Interviewer: The target is a DUF192 domain-containing protein from Alphaproteobacteria, possibly just one domain of it.
Target sequence: MQSVPARADRPDFDVIPLTLDRGDGTLIALEVEIASTPLQQQYGLMFVTALADNQGMLFVFPKAAMRSFWMKNTLIPLDMLFFDEAGVLVNSIADVPPRTLSARRSIAPARYVLELNGGSMARFGINGVVRLLLPDSLRSN
The binder is a minibinder of 87 residues.
Starting binder sequence: MSELDEFFLRDMEDVIEYIVEDLEEGKKIDPEEMLLGWQTGDPDHDEAKEEFKRILREALEKGLSPEEIEKLLKEYFEKVRKKFENR
Where do the two meet?

Designer: The target's site combines a greasy patch (Leu39, Tyr43, Met46, Trp70, Leu101) with charged residues (Arg7, Asp9, Lys72, Arg99, Arg105). The binder covers it mostly with helix 1: Phe7 lies on the patch, Arg10 pairs with target Asp9, Asp11 and Asp14 pair with Lys72, and Tyr18 reaches Lys72, Arg99 and Leu101. Helix 2 adds Glu33, which pairs with Arg105. Structures and outcomes alike are model predictions; no experiment has tested any of them.

Interviewer: The first step is E21L/L35T, on helices 1 and 2. What happens?

Designer: The variant is predicted to bind far more weakly, so the parent stays. Glu21 has no lasting contact in the parent, and Leu35 only grazes Leu101. The model can't place the variant reliably, so its contacts don't explain the drop. Threonine's smaller, more polar side chain may suit this greasy area less well.

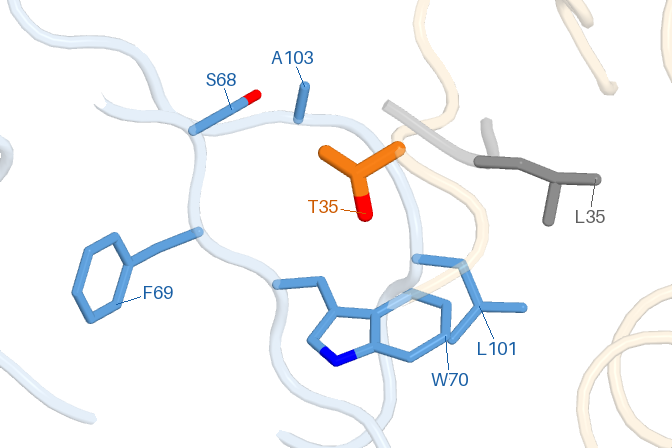
L35T, with the old side chain in gray, the new one in orange and target residues Ser68, Phe69, Trp70, Leu101 and Ala103 in blue. In every panel, a dashed line is a polar contact in that particular model; the text follows the consensus of the predictions, so the two can differ.

Interviewer: Next is F7L/E33D, again one swap on each of those helices. How does it compare?

Designer: It is predicted to bind far more tightly, and it becomes the parent. Phe7 touches Leu39, Gln42, Tyr43 and Met46; Leu7 touches Pro38, Leu39 and Gln42. Glu33's salt bridge with Arg105 gives way to a backbone-to-backbone hydrogen bond between Asp33 and Ala103. The whole pose shifts, and Asp11 gains a hydrogen bond to Gln42. Perhaps the smaller side chains allow a better fit, but the two swaps can't be credited separately.

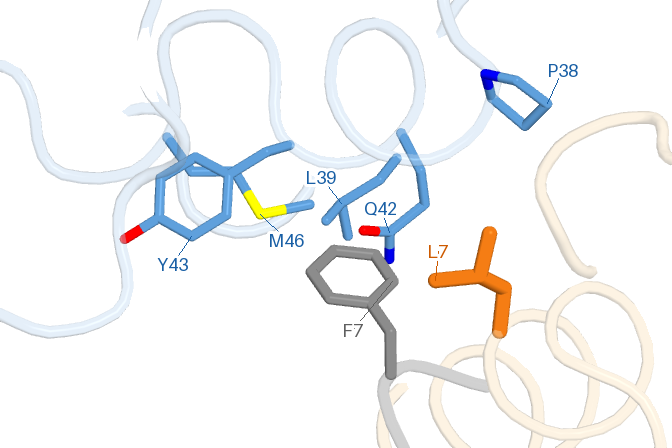
F7L beside target residues Pro38, Leu39, Gln42, Tyr43 and Met46.

Interviewer: G41M/D42N/D44E changes a loop and the start of helix 3. Does that matter?

Designer: Yes, it is predicted to bind more weakly than the parent, which stays. None of the three positions touches the target before or after. The pose moves, though, and Asp33 loses its bond to Ala103 while Leu35 loses Ser68. The contacts show what goes missing, not why.

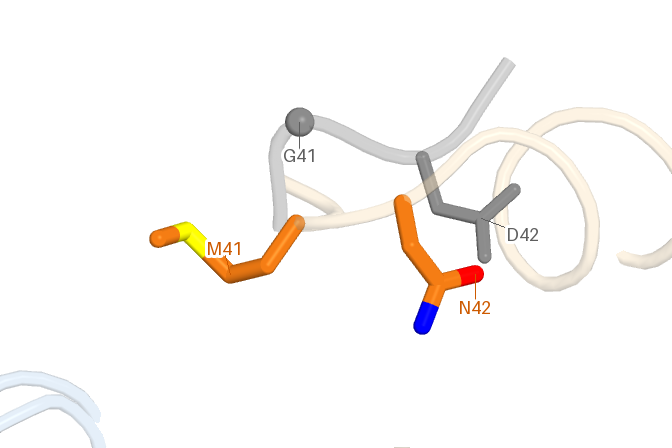
G41M and D42N, with no target residue close enough to be drawn.

Interviewer: Back on helix 1, what does Y18V/E21H do?

Designer: Predicted binding becomes far weaker, and the parent is kept. Tyr18 rests against Lys72, Arg99 and Leu101 and hydrogen-bonds to Asn73; Val18 keeps only Leu101. Glu21 now has a salt bridge with Arg99, which His21 loses. Valine has no hydroxyl to offer Asn73, a likely part of the cost, though the swaps came together.

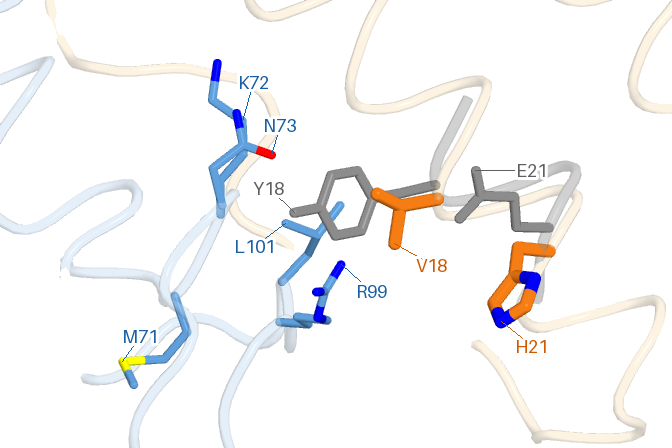
Y18V and E21H near target residues Met71, Lys72, Asn73, Arg99 and Leu101.

Interviewer: L7Y/M34I/L35M changes three residues that face the target. What is the result?

Designer: It is predicted to bind about as tightly as the parent, which therefore stays. Tyr7 keeps Leu39 and Gln42 but loses Pro38. Ile34 still meets Leu101, and Met35 keeps all of Leu35's contacts, from Ser68 to Ala103. The new side chains are all largely nonpolar, which probably explains why so little changes.

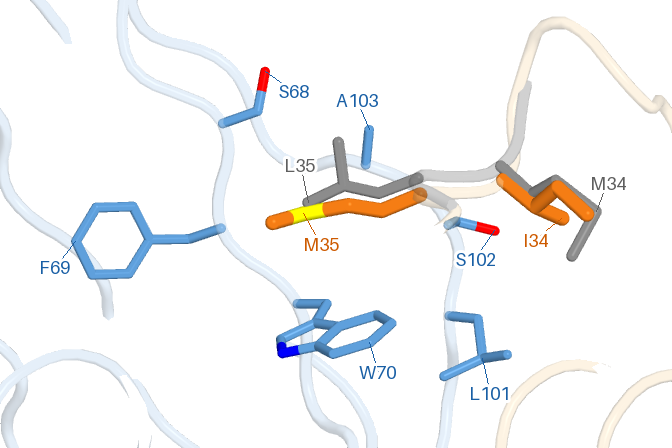
L35M and M34I around target residues Ser68, Phe69, Trp70, Leu101, Ser102 and Ala103.

Interviewer: And D14W/D33T, which replaces an aspartate on each of the two helices?

Designer: This one is predicted to bind far more weakly; the parent holds. Asp14 has a salt bridge with Lys72, and Asp33 a backbone bond with Ala103. The variant has no trustworthy pose, so its new contacts can't be read. Tryptophan carries no charge to pair with Lys72, which may be part of the problem.

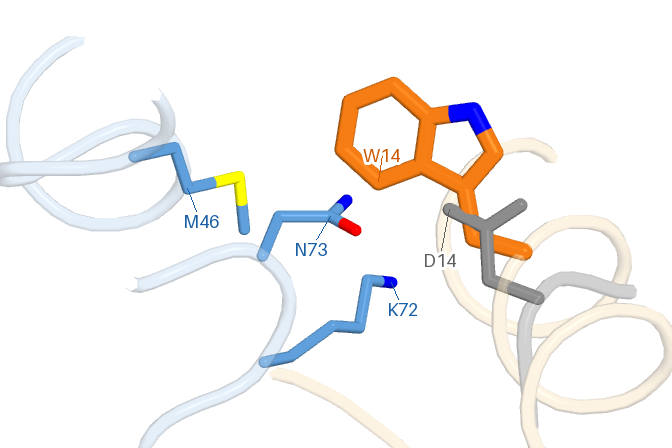
D14W beside target residues Met46, Lys72 and Asn73.

Interviewer: Y18F/M34Q/L35M removes one hydroxyl and adds a polar side chain. Which way does it go?

Designer: It is predicted to bind more weakly, so the parent stays. Phe18 keeps Leu101 but loses Lys72, Arg99 and the hydrogen bonds to Asn73. Gln34 loses Leu101 altogether. Met35 also appears in the earlier step that changes little, so the other two swaps are the likelier culprits.

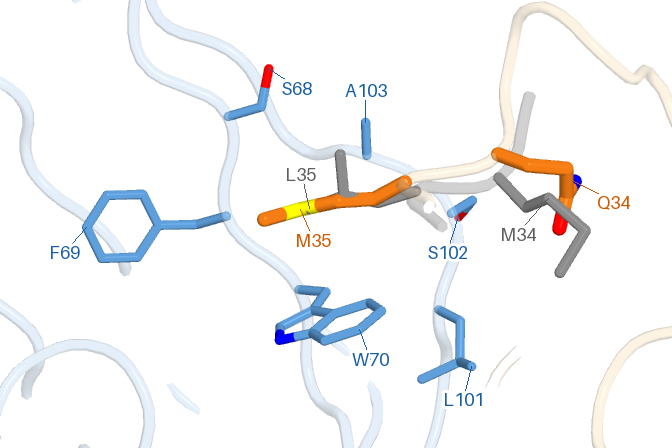
L35M and M34Q around target residues Ser68, Phe69, Trp70, Leu101, Ser102 and Ala103.

Interviewer: Y18T/L35W makes one side chain smaller and another larger. What then?

Designer: Predicted binding is far weaker, and the parent is unchanged. Thr18 touches only Leu101, with no bond to Asn73. Trp35 holds on to Trp70 and Ala103 but drops Ser68 and Phe69. Tryptophan may simply be too bulky here, though Tyr18 is lost in the same step.

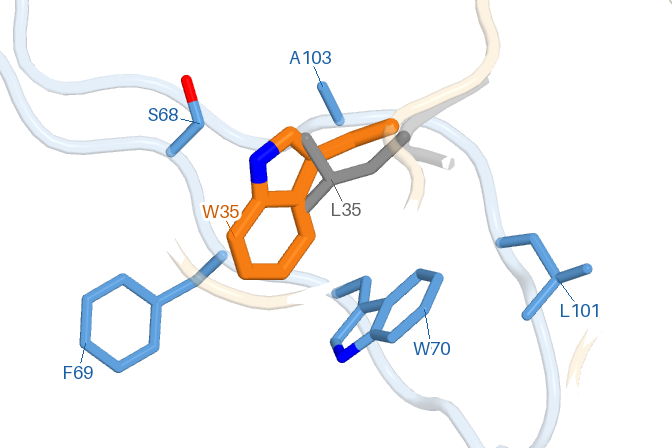
L35W beside target residues Ser68, Phe69, Trp70, Leu101 and Ala103.

Interviewer: What about D11T/Y18F/L35M?

Designer: It is predicted to bind far more weakly than the parent, which remains. In the parent, Asp11 has a salt bridge with Lys72 and a hydrogen bond to Gln42. The variant's pose is too uncertain to read. Phe18 and Met35 came with a milder loss earlier, so losing Asp11's charge may add to the damage.

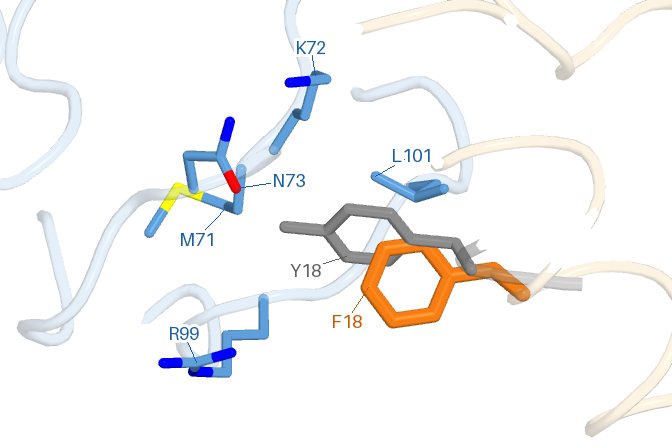
Y18F near target residues Met71, Lys72, Asn73, Arg99 and Leu101.

Interviewer: E21S/D33L/L36H touches both helices. Does it hold up?

Designer: No, it is predicted to bind far more weakly, and the parent stays. The parent has Glu21 paired with Arg99, Asp33 bonded to Ala103 through the backbone, and Leu36 just reaching Trp70. The variant again lacks a dependable pose. Two negative charges disappear near target arginines, a plausible reason for the loss.

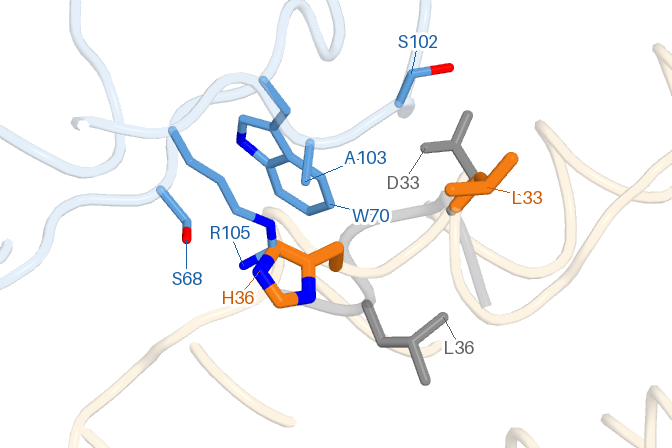
L36H and D33L, with the variant laid onto the earlier design's pose, near target residues Ser68, Trp70, Ser102, Ala103 and Arg105.

Interviewer: D14S/W38Y/E50K spans helix 1, a loop and helix 3. What is its effect?

Designer: It is predicted to bind more weakly, so the parent is kept. Ser14 hydrogen-bonds to Lys72 but can't form Asp14's salt bridge. Tyr38 gains Pro38 and a hydrogen bond to Gln41, yet gives up Phe59, Phe61 and Phe69. Residue 50 touches nothing either way. The lost charge and the smaller aromatic surface may both contribute.

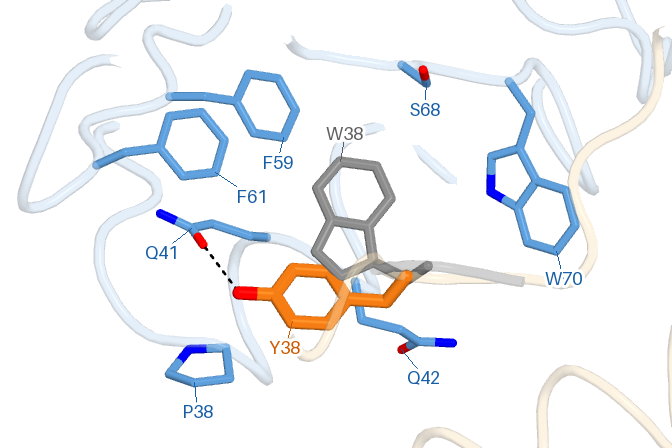
W38Y among target residues Pro38, Gln41, Gln42, Phe59, Phe61, Ser68 and Trp70.

Interviewer: L36A/D42N/F84L makes one swap each in helix 2, the loop and helix 4. And here?

Designer: This variant is predicted to bind more tightly, and it becomes the new parent. Leu36 grazes Trp70; Ala36 grazes Ser68, Ala103 and Arg105. Residues 42 and 84 stay clear of the target. The pose shifts, bringing Glu3 and Leu4 onto Leu39 and Leu7 onto Tyr43, while Val15 loses Leu101. The smaller Ala36 may ease the fit, but no variant isolates it.

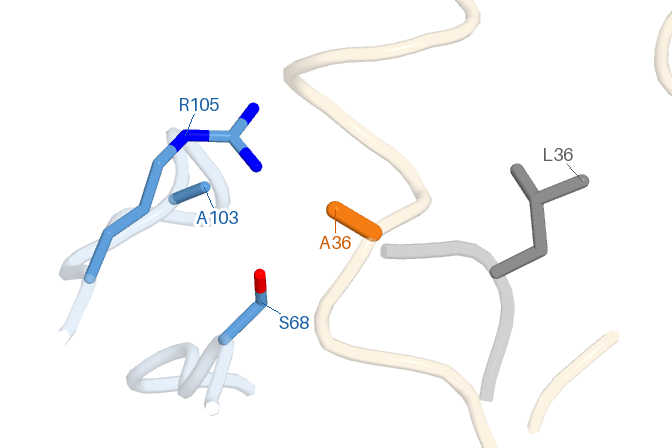
L36A, with the old binder laid onto the new pose, near target residues Ser68, Ala103 and Arg105.

Interviewer: Against that parent, what does L4G/R10Y/V15T do on helix 1?

Designer: It is predicted to bind more weakly, so the parent stays. Gly4 loses Pro38 and most of Leu39. Tyr10 gains Pro5, Ala6, Phe47 and a hydrogen bond to Asn73, but gives up Arg10's salt bridge with Asp9. Thr15 only skims Trp70, Lys72 and Leu101. Less greasy surface at 4 and 15 probably hurts.

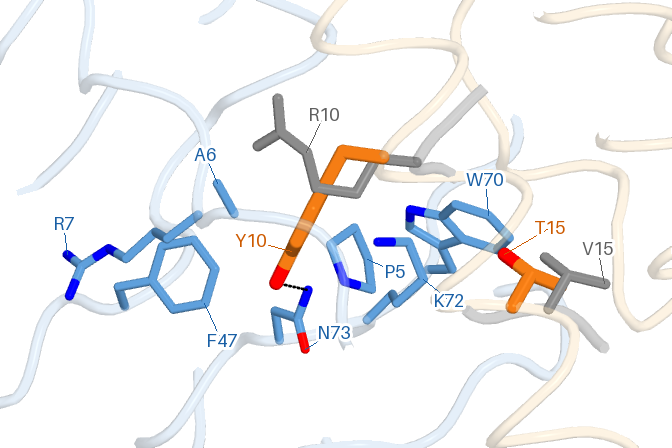
R10Y and V15T near target residues Pro5, Ala6, Arg7, Phe47, Trp70, Lys72 and Asn73.

Interviewer: D11E/D14T/T40Q keeps one negative charge and removes another. Is that enough?

Designer: Apparently not: predicted binding is far weaker, and the parent remains. Asp11 and Asp14 both pair with Lys72 in the parent, and Thr40 touches Gln42. The variant can't be placed with confidence. Losing the charge at 14 is a plausible cause, and the longer Glu11 may not fit as well.

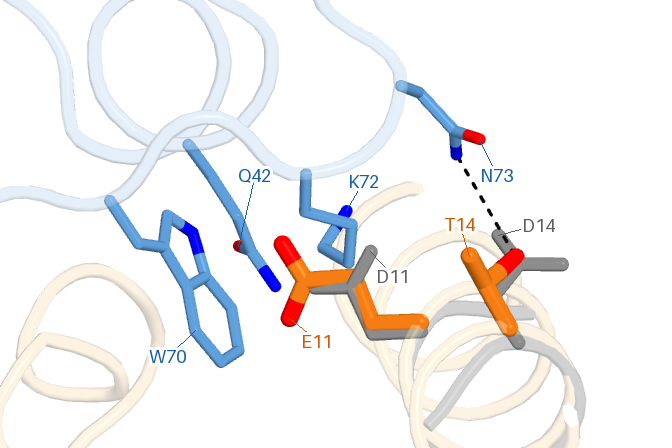
D11E and D14T beside target residues Gln42, Trp70, Lys72 and Asn73.

Interviewer: R10N/D14S/D33E alters three charged positions. How does it fare?

Designer: It is predicted to bind far more weakly than the parent, which stays. Asn10 loses the salt bridge with Asp9, and Ser14 loses the one with Lys72, though it keeps its bond to Asn73. Glu33 still pairs with Arg105 but no longer reaches Ser102 or Ala103. Two lost charge pairs likely account for much of this.

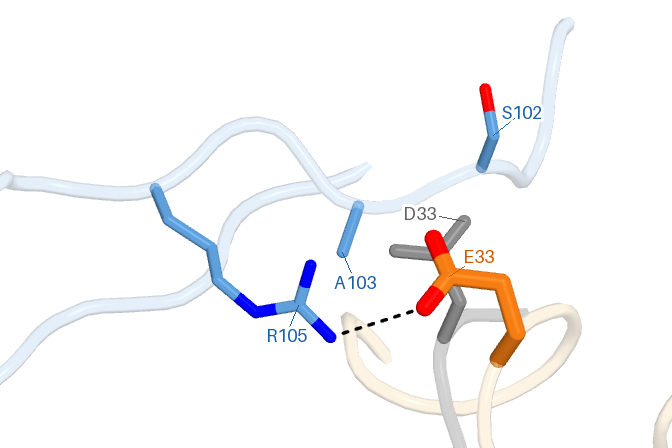
D33E beside target residues Ser102, Ala103 and Arg105.

Interviewer: And R10F/V15I/Q39R?

Designer: Predicted binding is weaker, and the parent holds. Phe10 lies against Arg7 and Phe47 but can't pair with Asp9. Ile15 keeps Trp70 and adds Lys72, while Arg39 gains Gln41 and Phe69. The new contacts don't make up the difference, perhaps because Arg10's charge is gone.

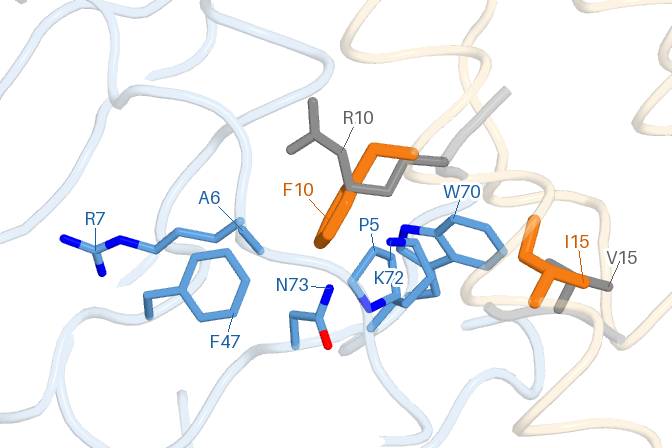
R10F and V15I near target residues Pro5, Ala6, Arg7, Phe47, Trp70, Lys72 and Asn73.

Interviewer: What does L7V/L35W change?

Designer: It is predicted to bind far more weakly, so the parent stays. Val7 keeps Gln42 but loses Leu39 and Tyr43. Trp35 gains a firmer contact with Trp70, while Trp38 loses its own. Valine's smaller greasy surface may be part of the cost, but Trp35 can't be ruled out.

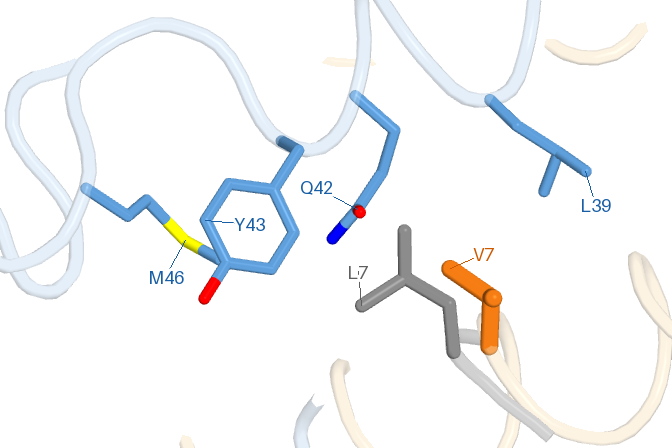
L7V beside target residues Leu39, Gln42, Tyr43 and Met46.

Interviewer: Which design is the overall best?

Designer: The one from L36A/D42N/F84L, built on F7L/E33D. It is predicted to bind far more tightly than the start.
Final binder sequence: MSELDELFLRDMEDVIEYIVEDLEEGKKIDPEDMLAGWQTGNPDHDEAKEEFKRILREALEKGLSPEEIEKLLKEYFEKVRKKLENR

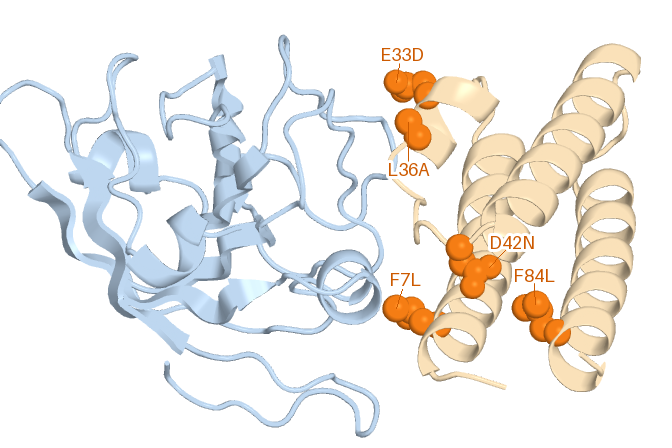
The whole final complex, with the target in pale blue, the binder in pale orange and the side chains that differ from the start as orange spheres.

Interviewer: So what does this target want from a binder?

Designer: The predictions favor a helix 1 that mixes greasy and charged side chains. Leu4 and Leu7 cover Pro38, Leu39 and Tyr43; Tyr7 seems tolerable, while Val7 appears only in a much weaker variant. Arg10 answers Asp9, and Asp11 and Asp14 answer Lys72; every variant that replaces any of these is predicted to be weaker. Tyr18 combines an aromatic face with a hydroxyl for Asn73, and valine, phenylalanine and threonine all come with losses.

On helix 2, the predictions favor Asp33 near Ala103 and Arg105, a nonpolar residue at 34 against Leu101, leucine or methionine at 35, and a small alanine at 36. In the loop, Trp38 looks better than tyrosine. What to avoid is uncharged side chains at 10, 11 and 14, a polar one at 34, and tryptophan at 35. Since the swaps came in groups, each of these lessons is a strong hint at most, not a proven rule.